# Design review: a minibinder against a DUF4351 domain-containing protein

The target is a DUF4351 domain-containing protein from the Bacteroidota/Chlorobiota group, or possibly one domain of it: MPYITSIEQLGFNRGLQQGIEQGIEKGMQQGIEKGMQQGIEKGIEQGLQQLRSVVPMLLTAKFGELPEDVLTKVQSIREPEMLSQLSLRVMTSASLHDFMQFFPND

The starting design is a 64-residue minibinder: SSSASRYAFAPRAIRDAFRSAGYSTEEQIEILRDFLERLDDRPDNDNIKMLKKIVKELIEMIEQ

Computed backbone of the complex, before any changes:
């Protein structure tokens, strides 16, 4: 049986192998990027839910059961920077009255 | 900490709030240790356990 040694056959086999390797590499990279983006988004949402629960828990731990109007006002805060500032404010406030001064008056 | 670091969103966010407010490292530790002592005086329910974990993680982050 003659062996296949033509330059054309070697070039075709090399091109096919390179195409397969490049396709796998591109597919893996795209899958990693999409998976990382989705994981980041889910992690941010879970962290926001945790942070939103922490403020009422800190208040209750420090000052006891909250009046319903206070709880409603605190639970309306959705922004993560504000929630983290409120968490700090609970730890540094001497009383619930002092904590409530952080909110604008009506 | 090691394998639990992905659950550290609240401690990291609160540390960033300390930095934005301009507290020194020493002031941050004092505030956190005072609050941890207050938590230790409370009945140890699930919420208190979670808050202690958050405060302890904050202290560890700052002391590094």
């Amino acid at each position: 049986m003659p062996y296949i040694t033509s330059i054309e056959q070697l070039g075709f086999n090399r091109g096919l192998q390179q195409g397969i390797e490049q396709g796998i590499e591109k597919g893996m990279q795209q899958g990693i990027e999409k998976g990382m983006q989705q994981g980041i988004e889910k992690g941010i949402e879970q962290g926001l839910q945790q942070l939103r629960s922490v403020v009422p828990m800190l208040l209750t731990a420090k000052f006891g059961e909250l009046p319903e109007d206070v709880l409603t006002k605190v639970q309306s805060i959705r922004e993560p920077e504000m929630l983290s500032q409120l968490s700090l404010r609970v730890m540094t406030s001497a009383s619930l009255h002092d904590f409530m001064q952080f909110f604008p008056n009506d | 900490s090691s394998s639990a670091s992905r659950y550290a969103f609240a401690p990291r966010a609160i540390r960033d709030a300390f930095r934005s407010a301009g507290y020194s490292t020493e002031e941050q530790i004092e505030i956190l240790r005072d609050f941890l002592e207050r938590l230790d005086d409370r009945p140890d329910n699930d919420n208190i356990k979670m808050l202690k974990k958050i405060v302890k993680e904050l202290i560890e982050m700052i002391e590094q």

The site is helical. One stretch of the target runs from Gly43 to Lys62 and presents Gln50, Leu51, Val54, Met57, Leu58 and Ala61. Another runs from Ser84 to Thr92 and includes Leu88 and Met91. The starting binder meets this largely nonpolar surface with helices 2, 3 and 4 and their connecting loops.

All structures and outcomes here come from a structural model, so they are plausible predictions that no measurement has verified. Each trial alters the incumbent, the best design so far, and is compared with it. Substitutions are always in the binder, and target residues are labelled as such.

## Trial 1: asparagine in place of Ala13, leucine in place of Phe35, lysine in place of Ile54

Phe35 rests against target Leu58, Lys62 and Met91, while Ala13 grazes target Leu51 and Ser84, and Ile54 grazes target Val54. Predicted affinity is far lower, and the variant has no reliable placement. Losing the aromatic ring may hollow out the interface, but its effect is not isolated.

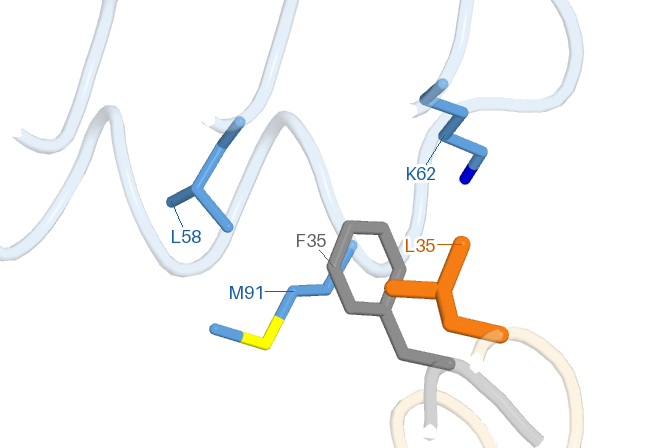
Leucine (orange) in place of Phe35 (gray), overlaid on the incumbent's pose beside target Leu58, Lys62 and Met91 (blue). Only one of the repeated predictions is pictured each time, with dashes for its possible hydrogen bonds; a bond that most other predictions lack is treated as absent in the text.

## Trial 2: serine in place of Ala13, valine in place of Leu39, glutamate in place of Ile48

Ala13 lightly touches target Leu51 and Ser84. Ile48 sits against target Ala61, which Leu39 only brushes. The combination is computed to be unfavorable. Ser13 gains packing with target Leu51 and a backbone hydrogen bond to target Ser84, but Glu48 has no steady partner. Trading a nonpolar contact for a charge may outweigh the gains.

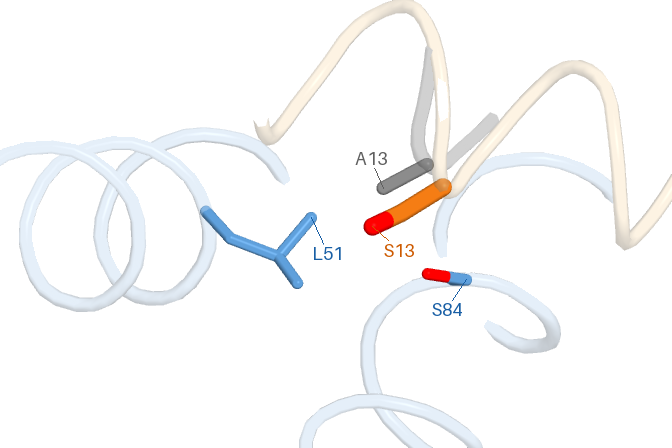
Serine in place of Ala13, with target Leu51 and Ser84.

## Trial 3: tryptophan in place of Ile54

Ile54, on helix 4, makes only glancing contact with target Val54. Predicted binding is greatly reduced, and no dependable complex emerges. The large indole may crowd the interface or the binder's own helices.

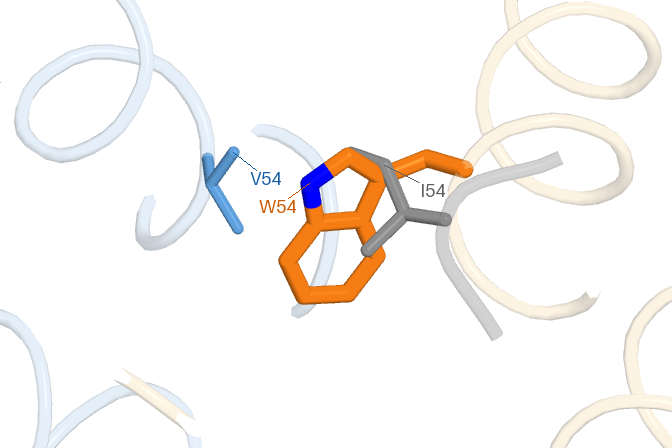
Tryptophan in place of Ile54, with target Val54.

## Trial 4: lysine in place of Ile14, tyrosine in place of Asn47, glutamate in place of Leu51

Ile14 contacts target Ser87, Asn47 meets target Met57, and binder Leu51 lies against target Met57 and Leu58. The set is predicted to be very harmful. The binder's position becomes uncertain, plausibly because charged groups are costly to bury where aliphatic ones fit.

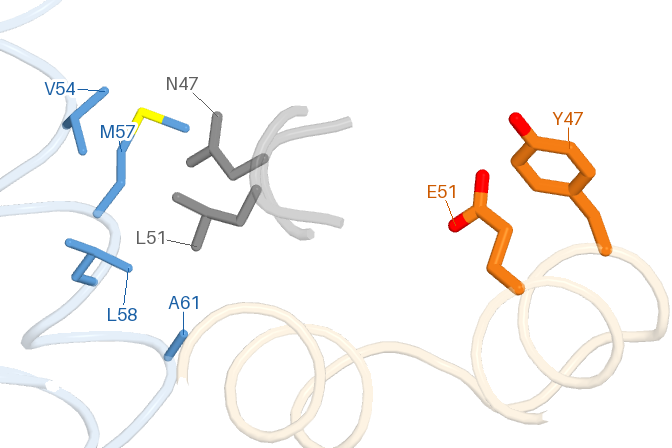
Tyrosine in place of Asn47 and glutamate in place of Leu51, overlaid on the incumbent's pose near target Met57 and Leu58.

## Trial 5: methionine in place of Ala10, histidine in place of Phe18, leucine in place of Ile31

Ala10 touches target Gln50 and makes a backbone hydrogen bond to it. Phe18 meets target Leu88, and Ile31 meets target Thr92. Predicted affinity is much lower. Without a trustworthy arrangement, the contacts cannot say which substitution is responsible.

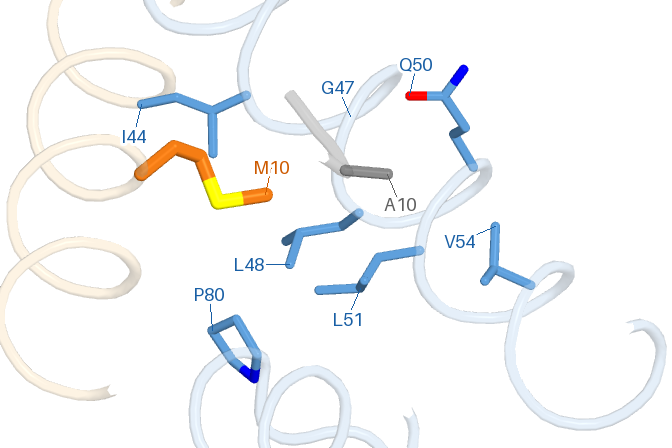
Methionine in place of Ala10, overlaid on the incumbent's pose near target Gly47, Gln50, Leu51 and Val54.

## Trial 6: lysine in place of Phe18, leucine in place of Tyr23, tryptophan in place of Leu51

Phe18 and Tyr23 both cover target Leu88, while binder Leu51 meets target Met57 and Leu58. The change is computed to be strongly unfavorable, with no clear binding mode. Lost aromatic cover and added bulk on helix 4 are both possible causes.

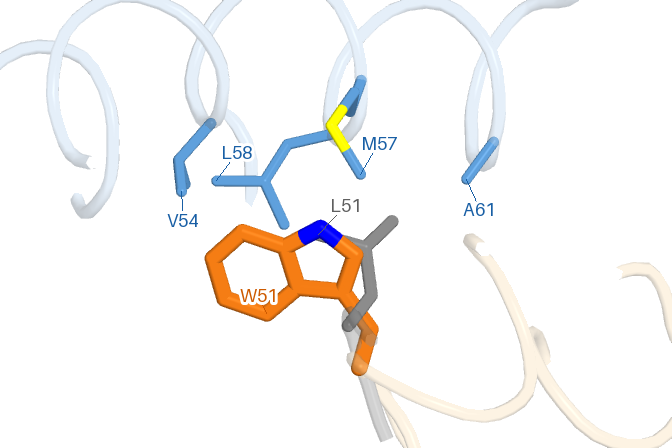
Tryptophan in place of Leu51, overlaid on the incumbent's pose near target Val54, Met57, Leu58 and Ala61.

## Trial 7: phenylalanine in place of Leu51

From helix 4, binder Leu51 presses against target Met57 and Leu58. Predicted binding is sharply reduced, and the variant cannot be placed with confidence. Since phenylalanine is also hydrophobic, size and shape are the likely problem.

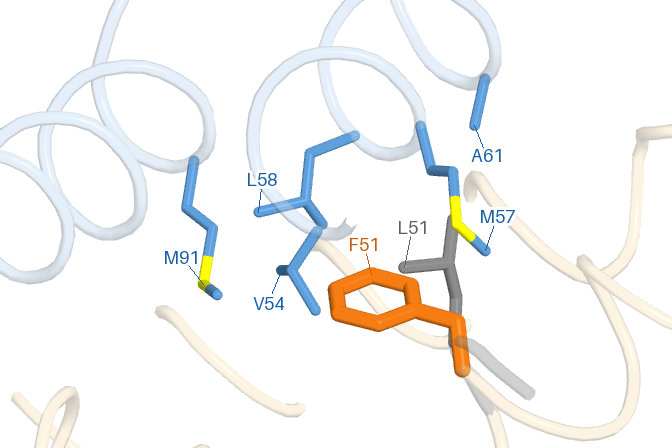
Phenylalanine in place of Leu51, overlaid on the incumbent's pose near target Met57, Leu58 and Met91.

## Trial 8: isoleucine in place of Ala10, glutamine in place of Phe18, leucine in place of Arg38

Ala10 contacts target Gln50, Phe18 contacts target Leu88, and Arg38 lies against the similarly charged target Lys62. Together the substitutions are predicted to be very harmful. Ile10 reaches target Gln50, Leu51 and Val54, while Gln18 and Leu38 keep the old partners. The contacts alone do not explain the loss, though a polar amide against target Leu88 is a reasonable suspect.

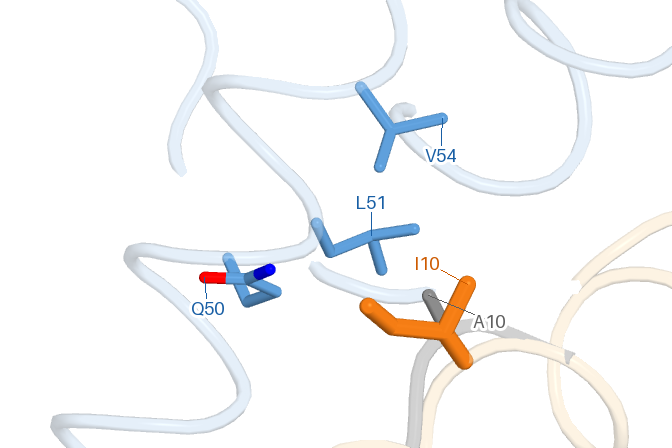
Isoleucine in place of Ala10, with target Gln50, Leu51 and Val54.

## Trial 9: histidine in place of Arg42

The loop residue Arg42 hydrogen-bonds to the backbone of target Ala61. Predicted binding is essentially unchanged, so the incumbent stays. His42 trades the bond for packing against the same alanine, and Arg38 loses its close charge pairing with target Lys62. These effects may cancel.

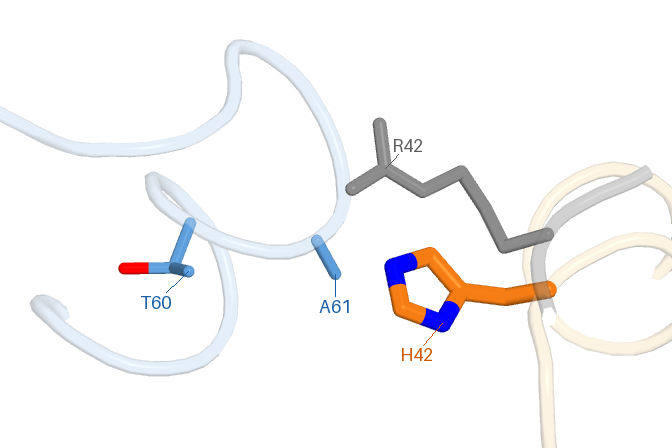
Histidine in place of Arg42, with target Thr60 and Ala61.

## Trial 10: glutamine in place of Phe35, lysine in place of Arg42, isoleucine in place of Asn47

Phe35 spans target Leu58, Lys62 and Met91, Arg42 bonds to the backbone of target Ala61, and Asn47 touches target Met57. The variant has far lower predicted affinity and no settled orientation. As in trial 1, removing the ring may matter, but other substitutions accompany it.

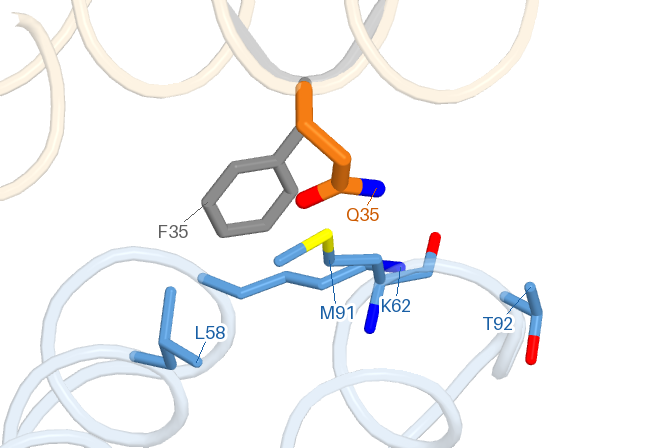
Glutamine in place of Phe35, overlaid on the incumbent's pose near target Leu58, Lys62 and Met91.

## Trial 11: valine in place of Tyr23

Tyr23 reaches target Leu88 from the loop between helices 2 and 3. This substitution alone is computed to be highly unfavorable, leaving the complex poorly defined. Valine is probably too short to cover that leucine, and it may also support the loop less well.

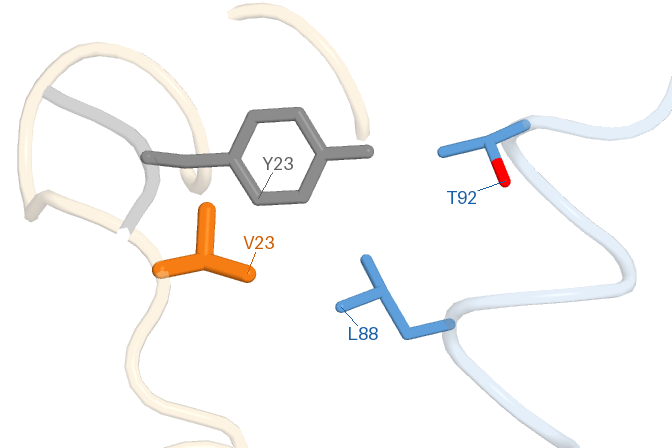
Valine in place of Tyr23, with target Leu88 and Thr92.

## Trial 12: histidine in place of Ala13

Ala13, on helix 2, only skims target Leu51 and Ser84. Predicted binding is improved, and the variant becomes the incumbent. His13 lies against target Leu51 and Pro80 and makes a backbone hydrogen bond to target Ser84. Its ring appears to fill space that alanine leaves empty, reaching further than the serine of trial 2.

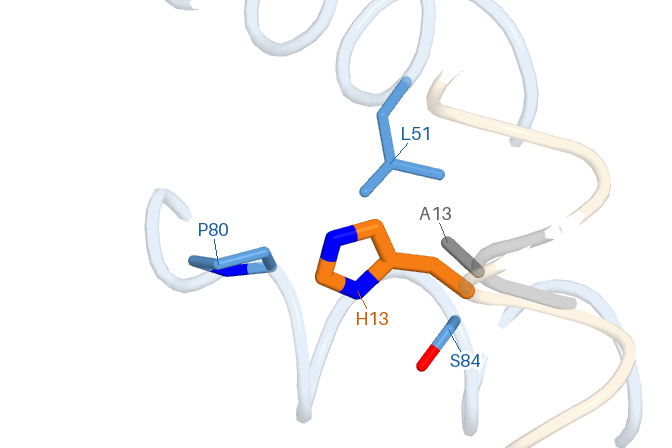
Histidine in place of Ala13, with target Leu51, Pro80 and Ser84.

## Trial 13: methionine in place of Phe18, leucine in place of Arg38, methionine in place of Val55

Phe18 touches target Leu88 and Arg38 touches target Lys62, while Val55 has no consistent target contact. The set is predicted to be helpful, and all three substitutions carry forward.

Met18 and Leu38 retain those partners and Met55 reaches target Met91, although Ala17 loses packing with target Leu88, as does Arg42 with target Ala61. The gain may come from the new nonpolar contact or from removing a positive charge beside lysine. Leu38 also appears in trial 8, so it does not guarantee a benefit.

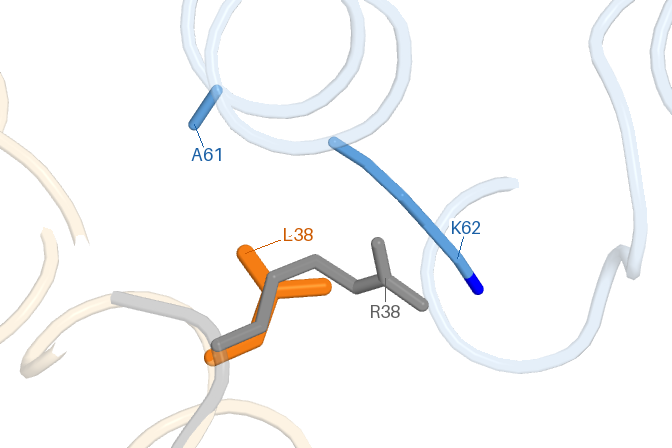
Leucine in place of Arg38, with target Ala61 and Lys62.

## Trial 14: methionine in place of Phe9, isoleucine in place of Ala10, aspartate in place of Met50

In the incumbent, Phe9 covers target Gly47, Leu48 and Leu51, Ala10 touches target Leu51, and Met50 meets target Gln50 and Met57. Predicted affinity is higher, and this variant takes over as incumbent.

Met9 lies along target Gly43, Gln46, Gly47 and Gln50, Ile10 covers target Gln50, Leu51 and Val54, and Asp50 just brushes target Met57. Arg6, Ala8 and Met9 make backbone hydrogen bonds to target Gln50, and Tyr7 gains target Met57. His13 loses target Pro80 and its backbone bond to target Ser84, though it still hydrogen-bonds to that serine, which Ile14 no longer touches. Closer seating around the start of helix 2 probably outweighs these losses, but no single substitution can be credited.

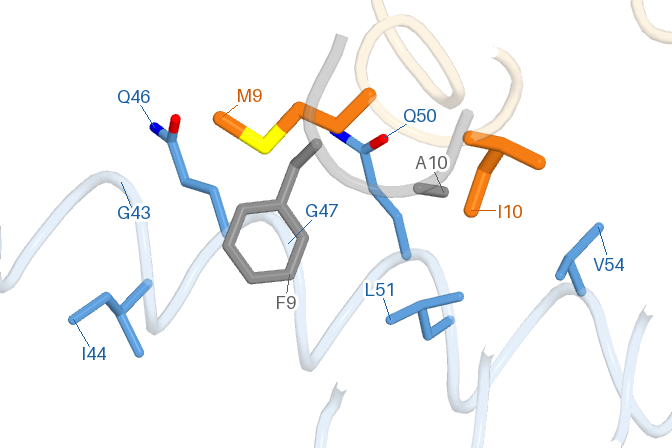
Methionine in place of Phe9 and isoleucine in place of Ala10, with target Gly43, Gln46, Gly47, Gln50, Leu51 and Val54.

## Trial 15: methionine in place of Leu51

Binder Leu51 still sits against target Met57 and Leu58. The substitution is computed to be unfavorable. Met51 keeps those partners and adds target Ala61, and Tyr7 gains target Val54, so the contacts do not explain the decline. Branched leucine may simply fit more snugly than flexible methionine.

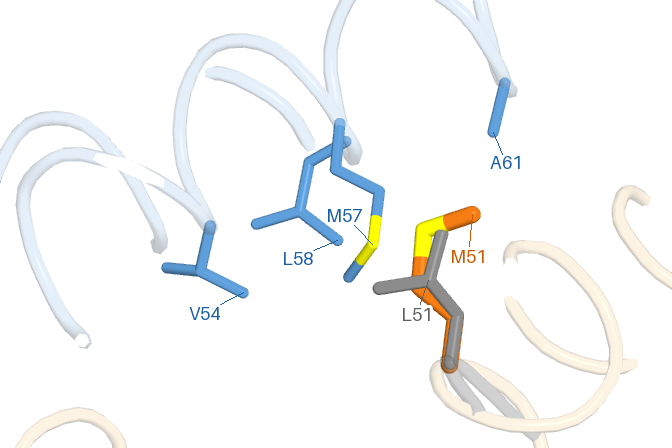
Methionine in place of Leu51, with target Val54, Met57, Leu58 and Ala61.

## Trial 16: glutamine in place of Arg6, serine in place of Tyr7, serine in place of Ile14

Arg6 makes a backbone hydrogen bond to target Gln50, Tyr7 rests on target Met57, and Ile14 meets target Ser87 and Met91. Predicted binding is greatly reduced, with no convincing placement. The small polar serines likely give up too much hydrophobic packing.

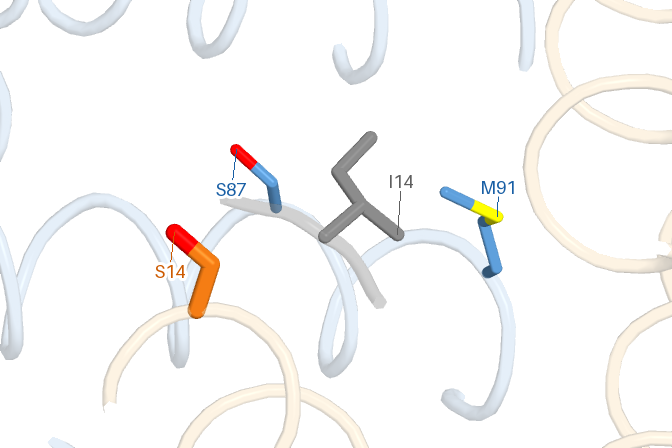
Serine in place of Ile14, overlaid on the incumbent's pose near target Ser87 and Met91.

## Trial 17: phenylalanine in place of Tyr7, methionine in place of Leu51, tyrosine in place of Met55

Tyr7 contacts target Met57, binder Leu51 contacts target Met57 and Leu58, and Met55 contacts target Met91. The combination is predicted to be very harmful, and its geometry is uncertain. Met51 alone costs less in trial 15, which suggests that the bulk of Tyr55 or the lost hydroxyl at position 7 adds to the damage.

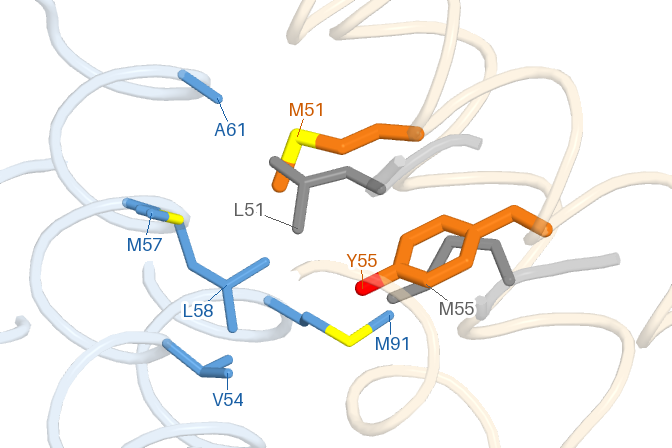
Methionine in place of Leu51 and tyrosine in place of Met55, with target Met57, Leu58 and Met91.

## Trial 18: glutamate in place of Tyr7, leucine in place of Met9, lysine in place of Met55

Tyr7 and Met55 touch target Met57 and Met91 respectively, while Met9 follows the target helix from Gly43 to Gln50. Predicted affinity is much lower, and no reliable complex is found. Setting charges against the target's methionines is a plausible cause, and the effect of Leu9 cannot be separated.

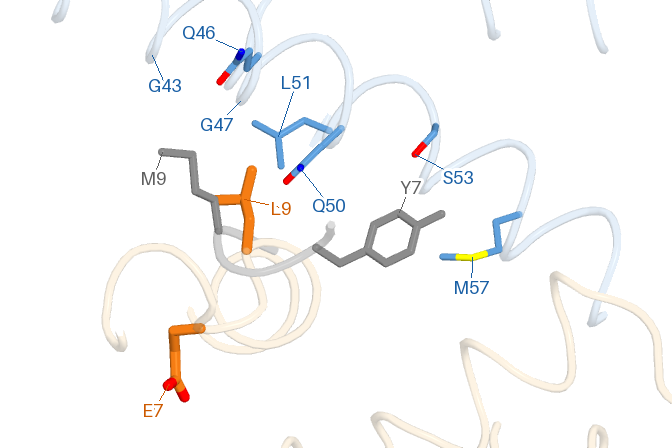
Leucine in place of Met9 and glutamate in place of Tyr7, with target Gly43, Gln46, Gly47, Gln50 and Met57.

## Trial 19: glutamate in place of His13, glutamine in place of Leu51, glutamate in place of Met55

His13 touches target Leu51 and hydrogen-bonds to target Ser84. Binder Leu51 meets target Met57 and Leu58, and Met55 meets target Met91. The set is computed to be strongly unfavorable. The binding mode is unresolved, probably because polar and charged groups pair poorly with these nonpolar partners.

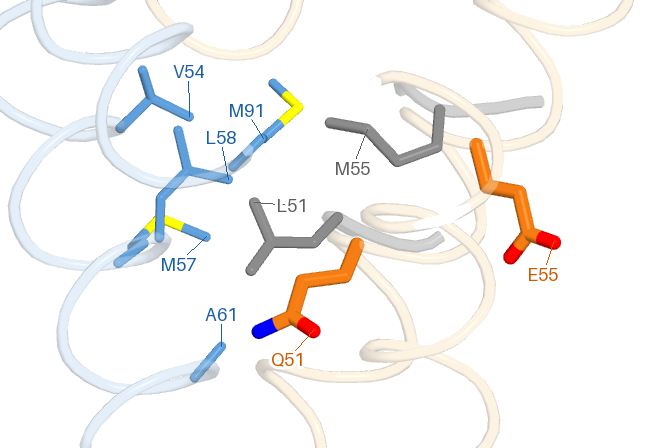
Glutamine in place of Leu51 and glutamate in place of Met55, overlaid on the incumbent's pose near target Met57, Leu58 and Met91.

## The final design

The best design overall comes from trial 14: SSSASRYAMIPRHIRDAMRSAGYSTEEQIEILRDFLELLDDRPDNDNIKDLKKIMKELIEMIEQ

It differs from the start by Met9, Ile10, His13, Met18, Leu38, Asp50 and Met55. Its predicted affinity is far higher, and its interface is modelled with confidence.

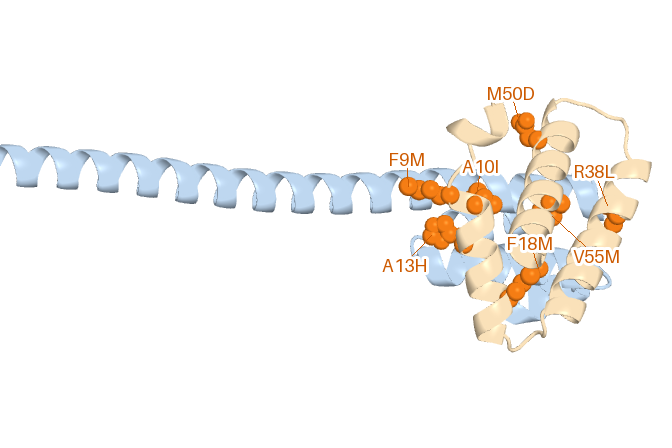
The final complex, with the target pale blue, the binder pale orange and side chains that differ from the start as orange spheres.

## What this target wants from a binder

The predictions favor closely fitted hydrophobic cover over target Met57, Leu58, Leu88 and Met91. Single substitutions give the clearest support to leucine at binder position 51 and tyrosine at 23. They also favor histidine over alanine at 13, between target Leu51 and Ser84.

Combined substitutions give less certain support to an aromatic ring at binder position 35, tyrosine at 7, isoleucine at 14, methionines at 18 and 55, and leucine at 38 beside target Lys62. Around target Gln50, the favored design pairs packing from Met9 and Ile10 with backbone hydrogen bonds. Binder position 42 accepts arginine or histidine, and position 50 can carry aspartate.

The predictions argue against tryptophan at binder position 54, valine at 23, and even hydrophobic replacements at 51. Every combination that puts a polar or charged side chain at 14, 18, 48 or 55 also has lower predicted affinity. The favored side chains are those that reach the target's nonpolar patches without crowding them.